A binder for this site on the Bartonella transglycosylase SLT domain-containing protein faces a mixed chemical surface. Helices present long, positively charged side chains beside aromatic rings and small, partly nonpolar residues, while an adjoining loop places a positive and a negative charge side by side. Covering nonpolar groups is generally favorable, but stripping water from a charged or polar group carries a cost unless the binder supplies a suitable partner.

Target sequence: MPESFLERVAMIESKGNPNARNSKSSAGGLYQFLDSTAKQYQLNNKFDPFQATDAMARLTKNNMRYLATALGREPSQAELYLAHQQGPAGAVKLSKIPM

The binder is an antibody Fv, which starts as: VH: EVQLVQSGAEVKKPGASVKVSCKASGYTFTSYMMHWVRQAPGQGLEWIGGIFPIDGLAKYRRKFQGRVTMTADTSTSTVYMELSSLRSEDTAVYYCTRESDYSSPYALDYWGQGTLVTVSS VL: DVQVTQSPSSLSASVGDRVTITCRSSQSLLSKYQGNLLSWYLHKPGKAPQLLIYGASNRFSGVPDRFSGSGSGTDFTLTISSLQPEDFATYYCLQQRLPPLTFGQGTKVEIK

The predicted pose of the binder on its target:
Amino acid sequence: MPESFLERVAMIESKGNPNARNSKSSAGGLYQFLDSTAKQYQLNNKFDPFQATDAMARLTKNNMRYLATALGREPSQAELYLAHQQGPAGAVKLSKIPM
Amino acid sequence: EVQLVQSGAEVKKPGASVKVSCKASGYTFTSYMMHWVRQAPGQGLEWIGGIFPIDGLAKYRRKFQGRVTMTADTSTSTVYMELSSLRSEDTAVYYCTRESDYSSPYALDYWGQGTLVTVSS
Amino acid sequence: DVQVTQSPSSLSASVGDRVTITCRSSQSLLSKYQGNLLSWYLHKPGKAPQLLIYGASNRFSGVPDRFSGSGSGTDFTLTISSLQPEDFATYYCLQQRLPPLTFGQGTKVEIK
């Protein structure tokens, strides 16, 4: 993944703060991973910026495959960010207007 | 380890439908895309379509659109392919196959044993 | 759709020969983020296809090192450095960058 995309997501999600916490959910760390998503990507410590960046890269690669398959084209960075925000199925639905 | 076990051979008449099953074991079923590939006698390998078992999103090759339906049952770790309006050209061995994840990027790494579907008048 | 063309369609070779099969794609298979999404398969009658090479050049687990893949973008090559009797088969390349997934037409390798 391009470092600029991951850096941009980190700035949007946590303002680059690896200790960021969400008061309303389990979201935390540089990329605001939920505990369930962290478990899915074998992320043991979502507050470790190196572990979190590695997990975010793996998650983004999975989302890219899903989006490319569903859309029939490579996704844009905006669509990849939307998949992080809304889940990949949600991003597909929002990208196929009208469907 | 990773195994894909398909249902047995089928003999069908033109115009009928066939539903082939593929039971997966040895891995996290919902983490990998599943594909169906066939080979008719004297022909090469032909991709039919694929499905993401996690949510059932499926994509089909255009020539099969409207005749094929792929489904997944996460409770039994089984993928199904149903092909309708069968004709003699659909006689083939049908394979299910798993798509590897990003780490071995996106190859068909494990295959079922194949299911012969014969369409005869 | 991405088209993939294999060459040759068939060949005859002796045990010990070096065999080269090419695969050409109508579009680049090099994903910026995921490398070349091109794989090679071996298929023998009555058996399921077997993965040989993924990512254009990486041998799958258990594949003998006489099999190697090379190339990037649109031009790819499978090489069998010293053909063995068990290598009689039809070989296919597959592009997996974008659906529909497309196989090459196949290359039948016959042992003299």

Residues are numbered sequentially along each chain, without an antibody numbering scheme. All structures and effects on binding described here are inferred by computation, and none has been measured. Each candidate is made from, and compared with, the best design so far, called the template.

In the starting model, heavy-chain CDR-H2 lies against target Y66, T69 and A70, and CDR-H3 meets target R58, K61, N62 and R65. Light-chain CDR-L3 reaches the target loop bearing R73 and E74, while CDR-L1 covers target M1, P2 and M64.

The first candidate, heavy-chain D55L, is predicted to be a far weaker binder than the template. D55, in CDR-H2, rests against target Y66 and forms a hydrogen bond with it. Leucine branches at the same point as aspartate but has no oxygen to accept a bond from a tyrosine hydroxyl. The candidate cannot be placed reliably on the target, so the missing bond is an explanation inferred from the template alone. D55 stays.

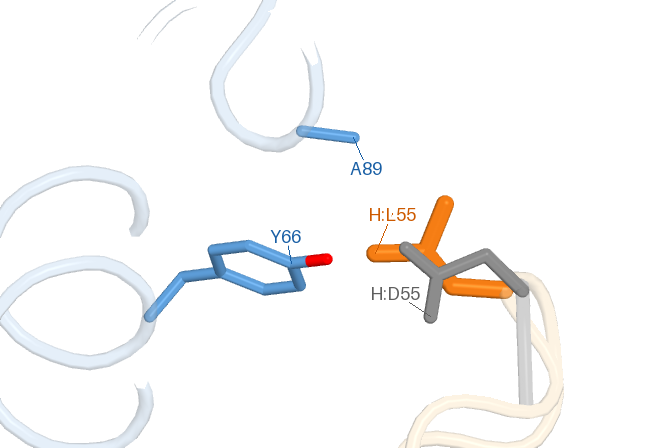
Heavy-chain D55L is laid onto the template's pose near target Y66 and A89, with the old side chain in gray, the new one in orange and target residues in blue. Only one of the repeated predictions is pictured each time, with dashes for its possible hydrogen bonds; the text follows the consensus of the predictions, so the two can differ.

According to the model, light-chain R97E probably impairs recognition of the target severely. R97, in CDR-L3, forms a salt bridge with target E74. Reversing its charge would replace that attraction with repulsion between carboxylates, a likely cause of the loss, although no dependable bound structure is available to confirm it. The template keeps R97.

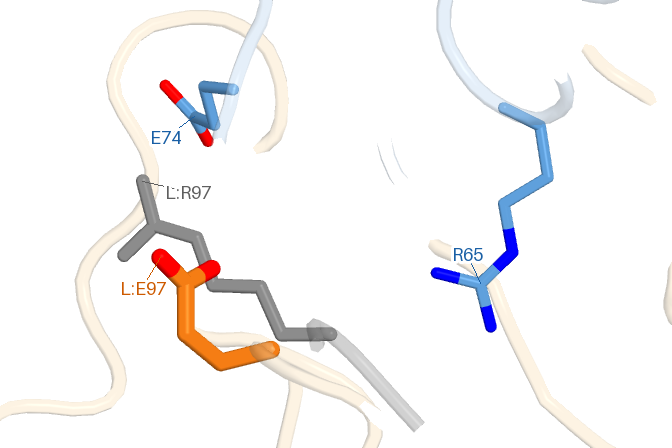
Light-chain R97E is shown with target R65 and E74.

With light-chain L101I, binding is expected to stay about level with the template. This CDR-L3 leucine only grazes target R65, and isoleucine makes no consistent contact with the target. Elsewhere, light-chain Y33 loses its contact with target M1. Moving a methyl branch at so marginal a position seems to matter little, and the substitution is not carried forward.

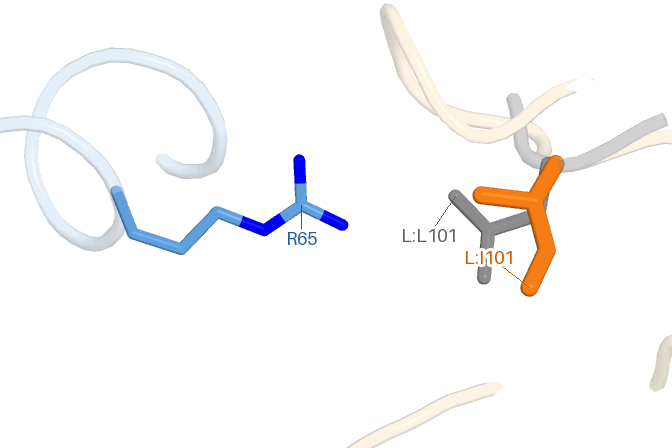
Light-chain L101I is shown beside target R65.

Compared with the template, the candidate carrying heavy-chain E99D + light-chain Y33F + light-chain R97K shows a loss of predicted affinity. In CDR-H3, the shorter D99 preserves the salt bridge to target R65 and also packs against it. In CDR-L1, F33 still covers target P2 and M64 but exchanges M1 for L80. In CDR-L3, K97 merely brushes target E74, where arginine forms a salt bridge.

Nearby, heavy-chain Y106 moves its hydrogen bond from the backbone of target K61 to that of R65, and light-chain P99 leaves target T69. The lost salt bridge is a plausible cause, since lysine lacks arginine's reach and broad hydrogen-bonding head, but the effects of these substitutions cannot be separated. None is kept.

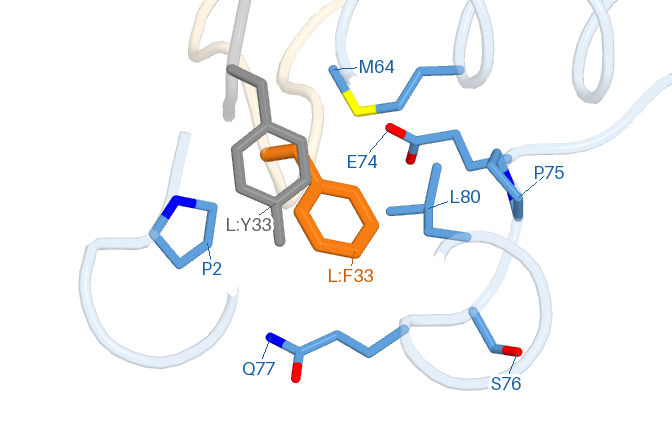
Light-chain Y33F is shown among target P2, M64, E74, P75, S76, Q77 and L80.

The computed effect of light-chain L98R is to weaken binding greatly. In the template, this CDR-L3 leucine lies against target R73, whose side chain offers a hydrocarbon stem as well as a charged tip. An arginine here would bring like charges together. That repulsion is a reasonable guess, as the candidate's position on the target is uncertain. L98 remains.

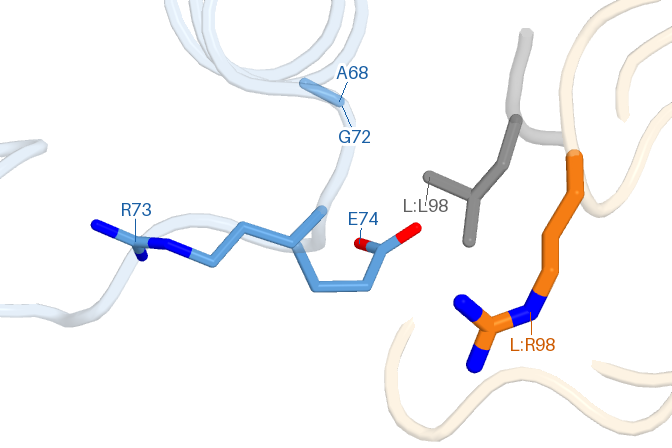
Light-chain L98R is shown with target A68, G72, R73 and E74.

If the template receives heavy-chain D55V, it is expected to bind much less strongly. Valine is more compact than leucine, yet equally unable to reproduce aspartate's hydrogen bond to target Y66. Again no trustworthy complex emerges, but the result suggests that leucine's bulk is not the whole problem at this position. The template is unchanged.

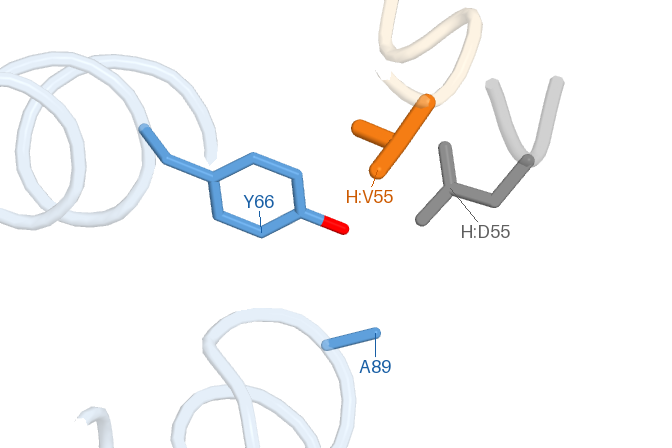
Heavy-chain D55V is shown near target Y66 and A89.

As a variant of the template, heavy-chain Y102P + light-chain Y33F + light-chain R97G is predicted to be a weaker binder. In the template, Y102 of CDR-H3 lies across target R58, K61 and N62, Y33 covers target M1, P2 and M64, and R97 pairs with target E74. Proline removes the aromatic ring and restricts the backbone, phenylalanine removes a hydroxyl, and glycine removes the charged side chain altogether. Any of these could contribute, and the new contacts cannot be modelled with confidence. The candidate is set aside.

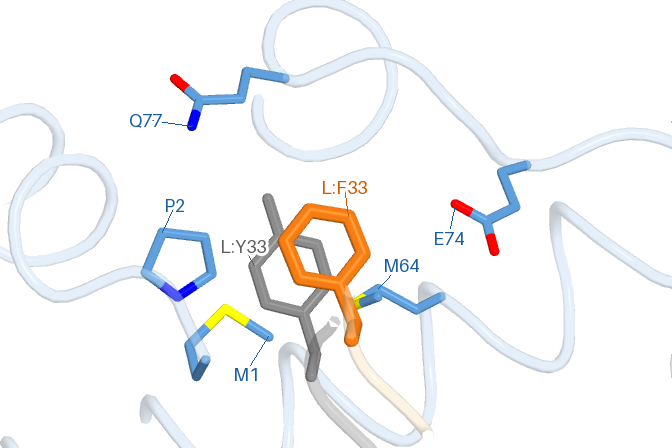
Light-chain Y33F is shown with target M1, P2, M64, E74 and Q77.

Per the model, heavy-chain D55S probably impairs recognition of the target to a large degree. Serine can form hydrogen bonds, but it is shorter than aspartate and uncharged, so it may be unable to maintain the bond and packing with target Y66. Its bound arrangement is unresolved. Taken with leucine and valine, it suggests that this position needs the carboxylate's reach or charge, and that polarity alone is insufficient. D55 is retained.

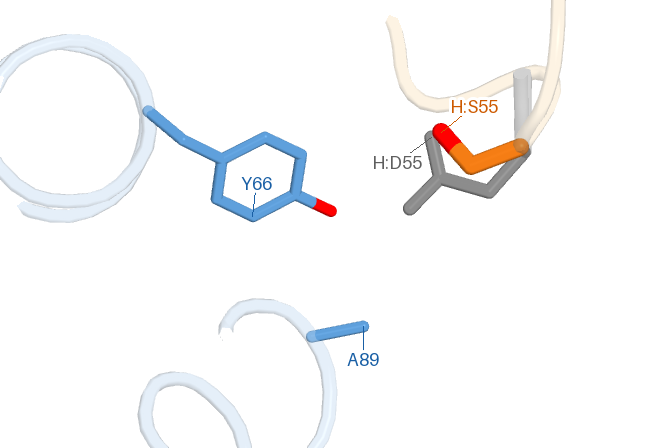
Heavy-chain D55S is laid onto the template's pose beside target Y66 and A89.

Once heavy-chain L57F is introduced, binding is expected to increase relative to the template. This CDR-H2 leucine touches target Y66 and A70, and phenylalanine keeps those contacts while extending to target T69. A broad, flat ring probably covers this patch of helix more fully, with no polar group to pull out of water.

Contacts also shift farther away. Heavy-chain T28 gains a hydrogen bond to target Q42, the backbone of heavy-chain S31 bonds to target N62, and light-chain Y33 bonds to the backbone of target P75. Heavy-chain K59 stops packing against target A70, and light-chain Y33 against target M1. Part of the benefit may therefore come from how the whole Fv settles. This candidate becomes the template.

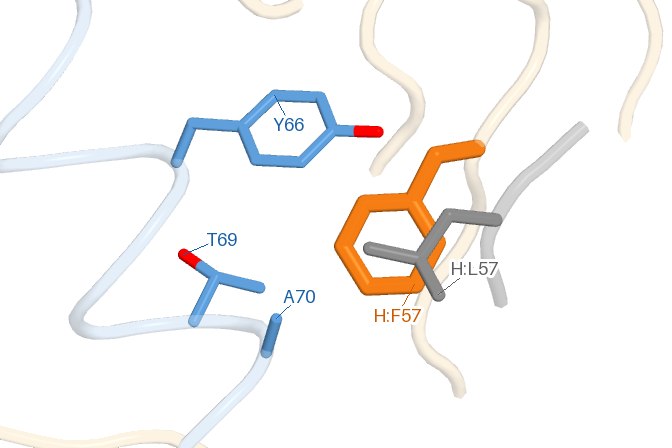
Heavy-chain L57F is shown with target Y66, T69 and A70.

Against that template, the candidate carrying heavy-chain D101V shows a gain in computed affinity. The CDR-H3 aspartate only skims target R58, K61 and N62, forming no salt bridge despite the positive charges nearby. Valine packs against target N62. The likely lesson is that a carboxylate near an interface can lose water without gaining a partner, whereas a compact nonpolar group makes contact at little cost. D101V joins L57F in the template.

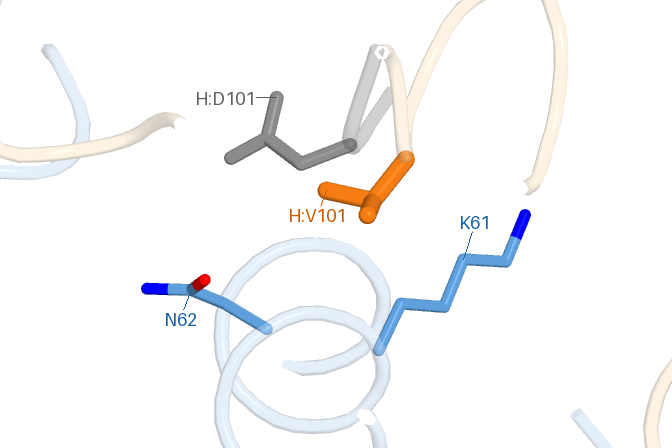
Heavy-chain D101V is shown beside target K61 and N62.

The modelled effect of heavy-chain S31T + heavy-chain Y102E + light-chain Q96L is to strengthen binding. In the current template, S31 of CDR-H1 forms a hydrogen bond to the backbone of target Q40. T31, with its added methyl group, instead packs against target Q40 and Y41 and bonds through its own backbone to target N62. Y102 by now rests only on target R58, and E102 does the same. Its negative charge may suit that basic neighborhood, though no salt bridge appears.

In CDR-L3, L96 preserves the hydrogen bond that Q96 makes to target R65, understandably, since that bond uses the binder's backbone. The clearest change in contacts is at heavy-chain position 31, but no candidate isolates it, so the gain belongs to the set. All three substitutions enter the template.

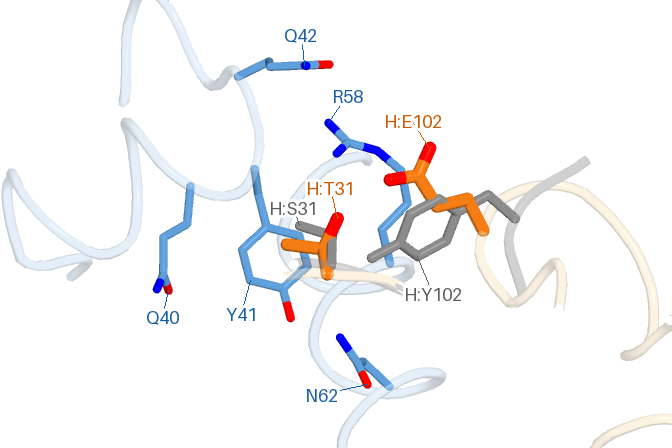
Heavy-chain S31T + Y102E is shown with target Q40, Y41, Q42, R58 and N62.

According to the model, heavy-chain F57Y probably leaves recognition of the target about intact. Tyrosine still covers target Y66 and A70 but loses phenylalanine's contact with T69. Meanwhile, light-chain Y33 gains contact with target Q77, and light-chain S31 loses a hydrogen bond to target E74. Either ring appears to serve, which suggests that aromatic shape matters more than the particular contact with target T69. The template keeps F57.

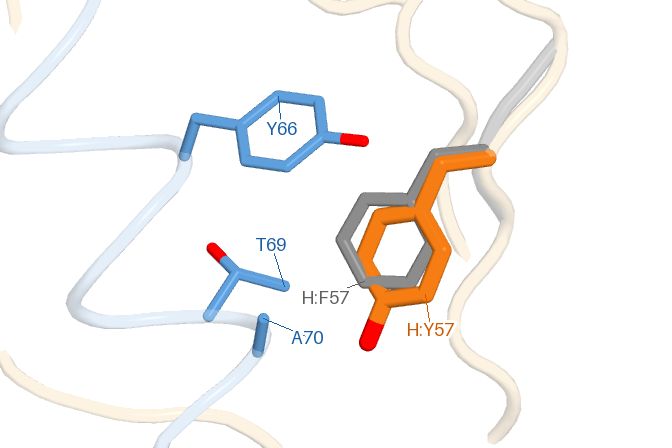
Heavy-chain F57Y is shown against target Y66, T69 and A70.

With light-chain L96W, binding is expected to decrease relative to the template. Tryptophan retains the backbone hydrogen bond to target R65 and adds packing against R65 and T69. However, heavy-chain V101 and E102 lose their respective contacts with target N62 and R58, and the backbone of light-chain K32 loses its bond to target E74. The large ring may make room for itself by displacing other loops, which shows why a substitution must be judged across the whole interface. L96 stays.

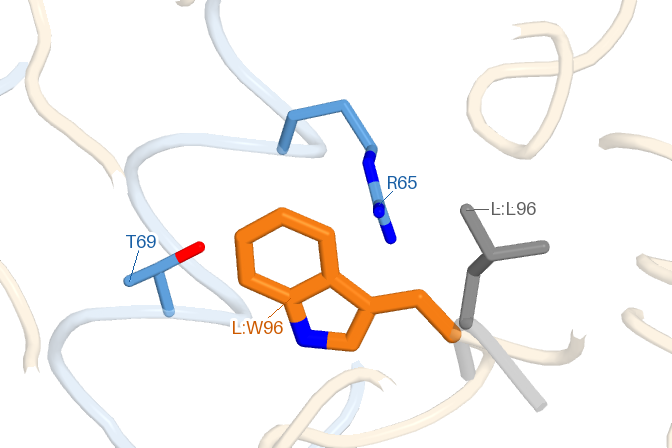
Light-chain L96W is shown with target R65 and T69.

Compared with the template, the candidate carrying heavy-chain T31I + V101S + E102W shows essentially no change in predicted affinity. I31 reproduces threonine's packing against target Q40 and Y41 and its backbone bond to N62. S101 gives up valine's packing and makes only glancing contact with target K61 and N62. W102 remains against target R58 and adds a bond from its backbone to target K61.

Light-chain L98 gains contact with target G72, but light-chain S31 loses its bond to target E74, and light-chain Y33 loses its bond to the backbone of target P75 and its contact with L80. Gains and losses may cancel. In this combination, at least, a negative charge at heavy-chain position 102 is dispensable. The template is unchanged.

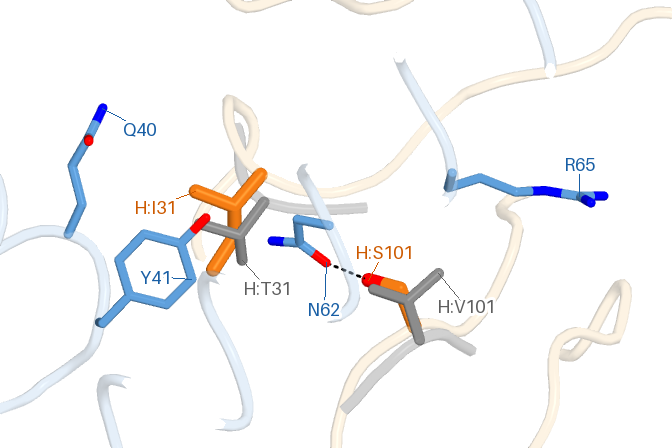
Heavy-chain T31I + V101S is shown with target Q40, Y41, N62 and R65.

If the template receives heavy-chain S104Q, it is predicted to bind about as strongly. This CDR-H3 serine has no lasting contact with the target, and the longer glutamine only just reaches target K61. Both side chains probably remain mostly in water, where exchanging one neutral polar group for another has little consequence. S104 is kept.

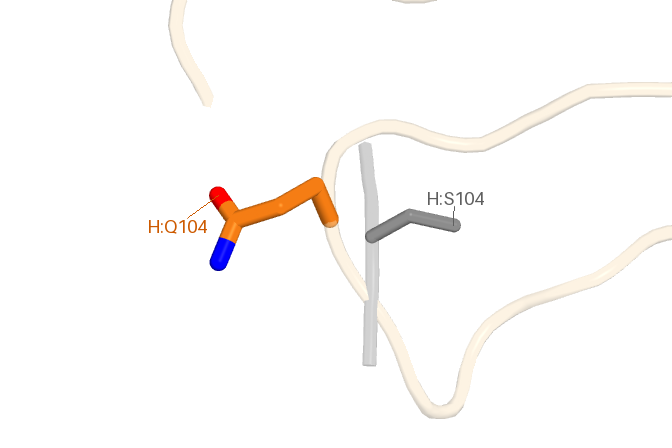
Heavy-chain S104Q is shown with no target residue close enough to be drawn.

The best design overall carries heavy-chain S31T + L57F + D101V + Y102E together with light-chain Q96L. It is predicted to bind far better than the starting design, and its interface is modelled with confidence.

Its sequence is: VH: EVQLVQSGAEVKKPGASVKVSCKASGYTFTTYMMHWVRQAPGQGLEWIGGIFPIDGFAKYRRKFQGRVTMTADTSTSTVYMELSSLRSEDTAVYYCTRESVESSPYALDYWGQGTLVTVSS VL: DVQVTQSPSSLSASVGDRVTITCRSSQSLLSKYQGNLLSWYLHKPGKAPQLLIYGASNRFSGVPDRFSGSGSGTDFTLTISSLQPEDFATYYCLQLRLPPLTFGQGTKVEIK

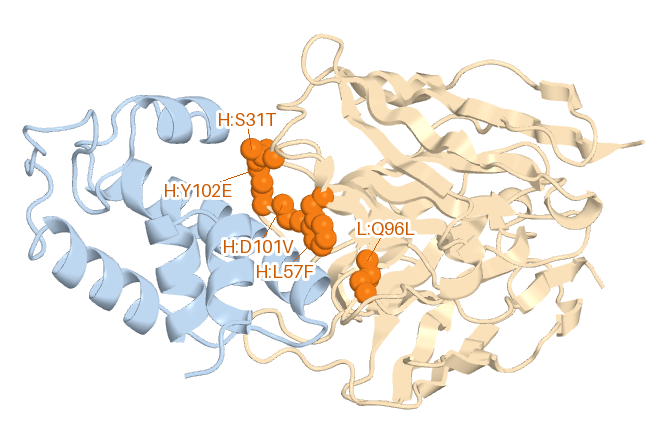
The whole final complex is shown with the target in pale blue, the binder in pale orange and the side chains that differ from the start as orange spheres.

The predictions favor a binder that combines close packing along the target's helical surface with well-placed charged partners. Over target Y66, T69 and A70, they favor phenylalanine or tyrosine at heavy-chain position 57, alongside heavy-chain F52, with aspartate at heavy-chain position 55 to bond with Y66. Target R65 is held by a salt bridge from heavy-chain E99, packing from heavy-chain Y106 and a backbone bond from light-chain L96. At the target loop, light-chain position 97 is best served by arginine opposite E74, and position 98 by nonpolar leucine against R73. Light-chain Y33 covers the neighboring target patch around M64 and L80.

Toward target N62, the predictions prefer valine to aspartate at heavy-chain position 101. Within the combinations tried, heavy-chain position 31 accepts threonine or isoleucine against target Q40 and Y41, and position 102 accepts glutamate or tryptophan against target R58. Mild changes at heavy-chain position 104 and light-chain position 101 offer little. The changes to avoid, by these predictions, are removing the carboxylate at heavy-chain position 55, placing like charges opposite target R73 or E74, and crowding light-chain position 96 with a ring as large as tryptophan's.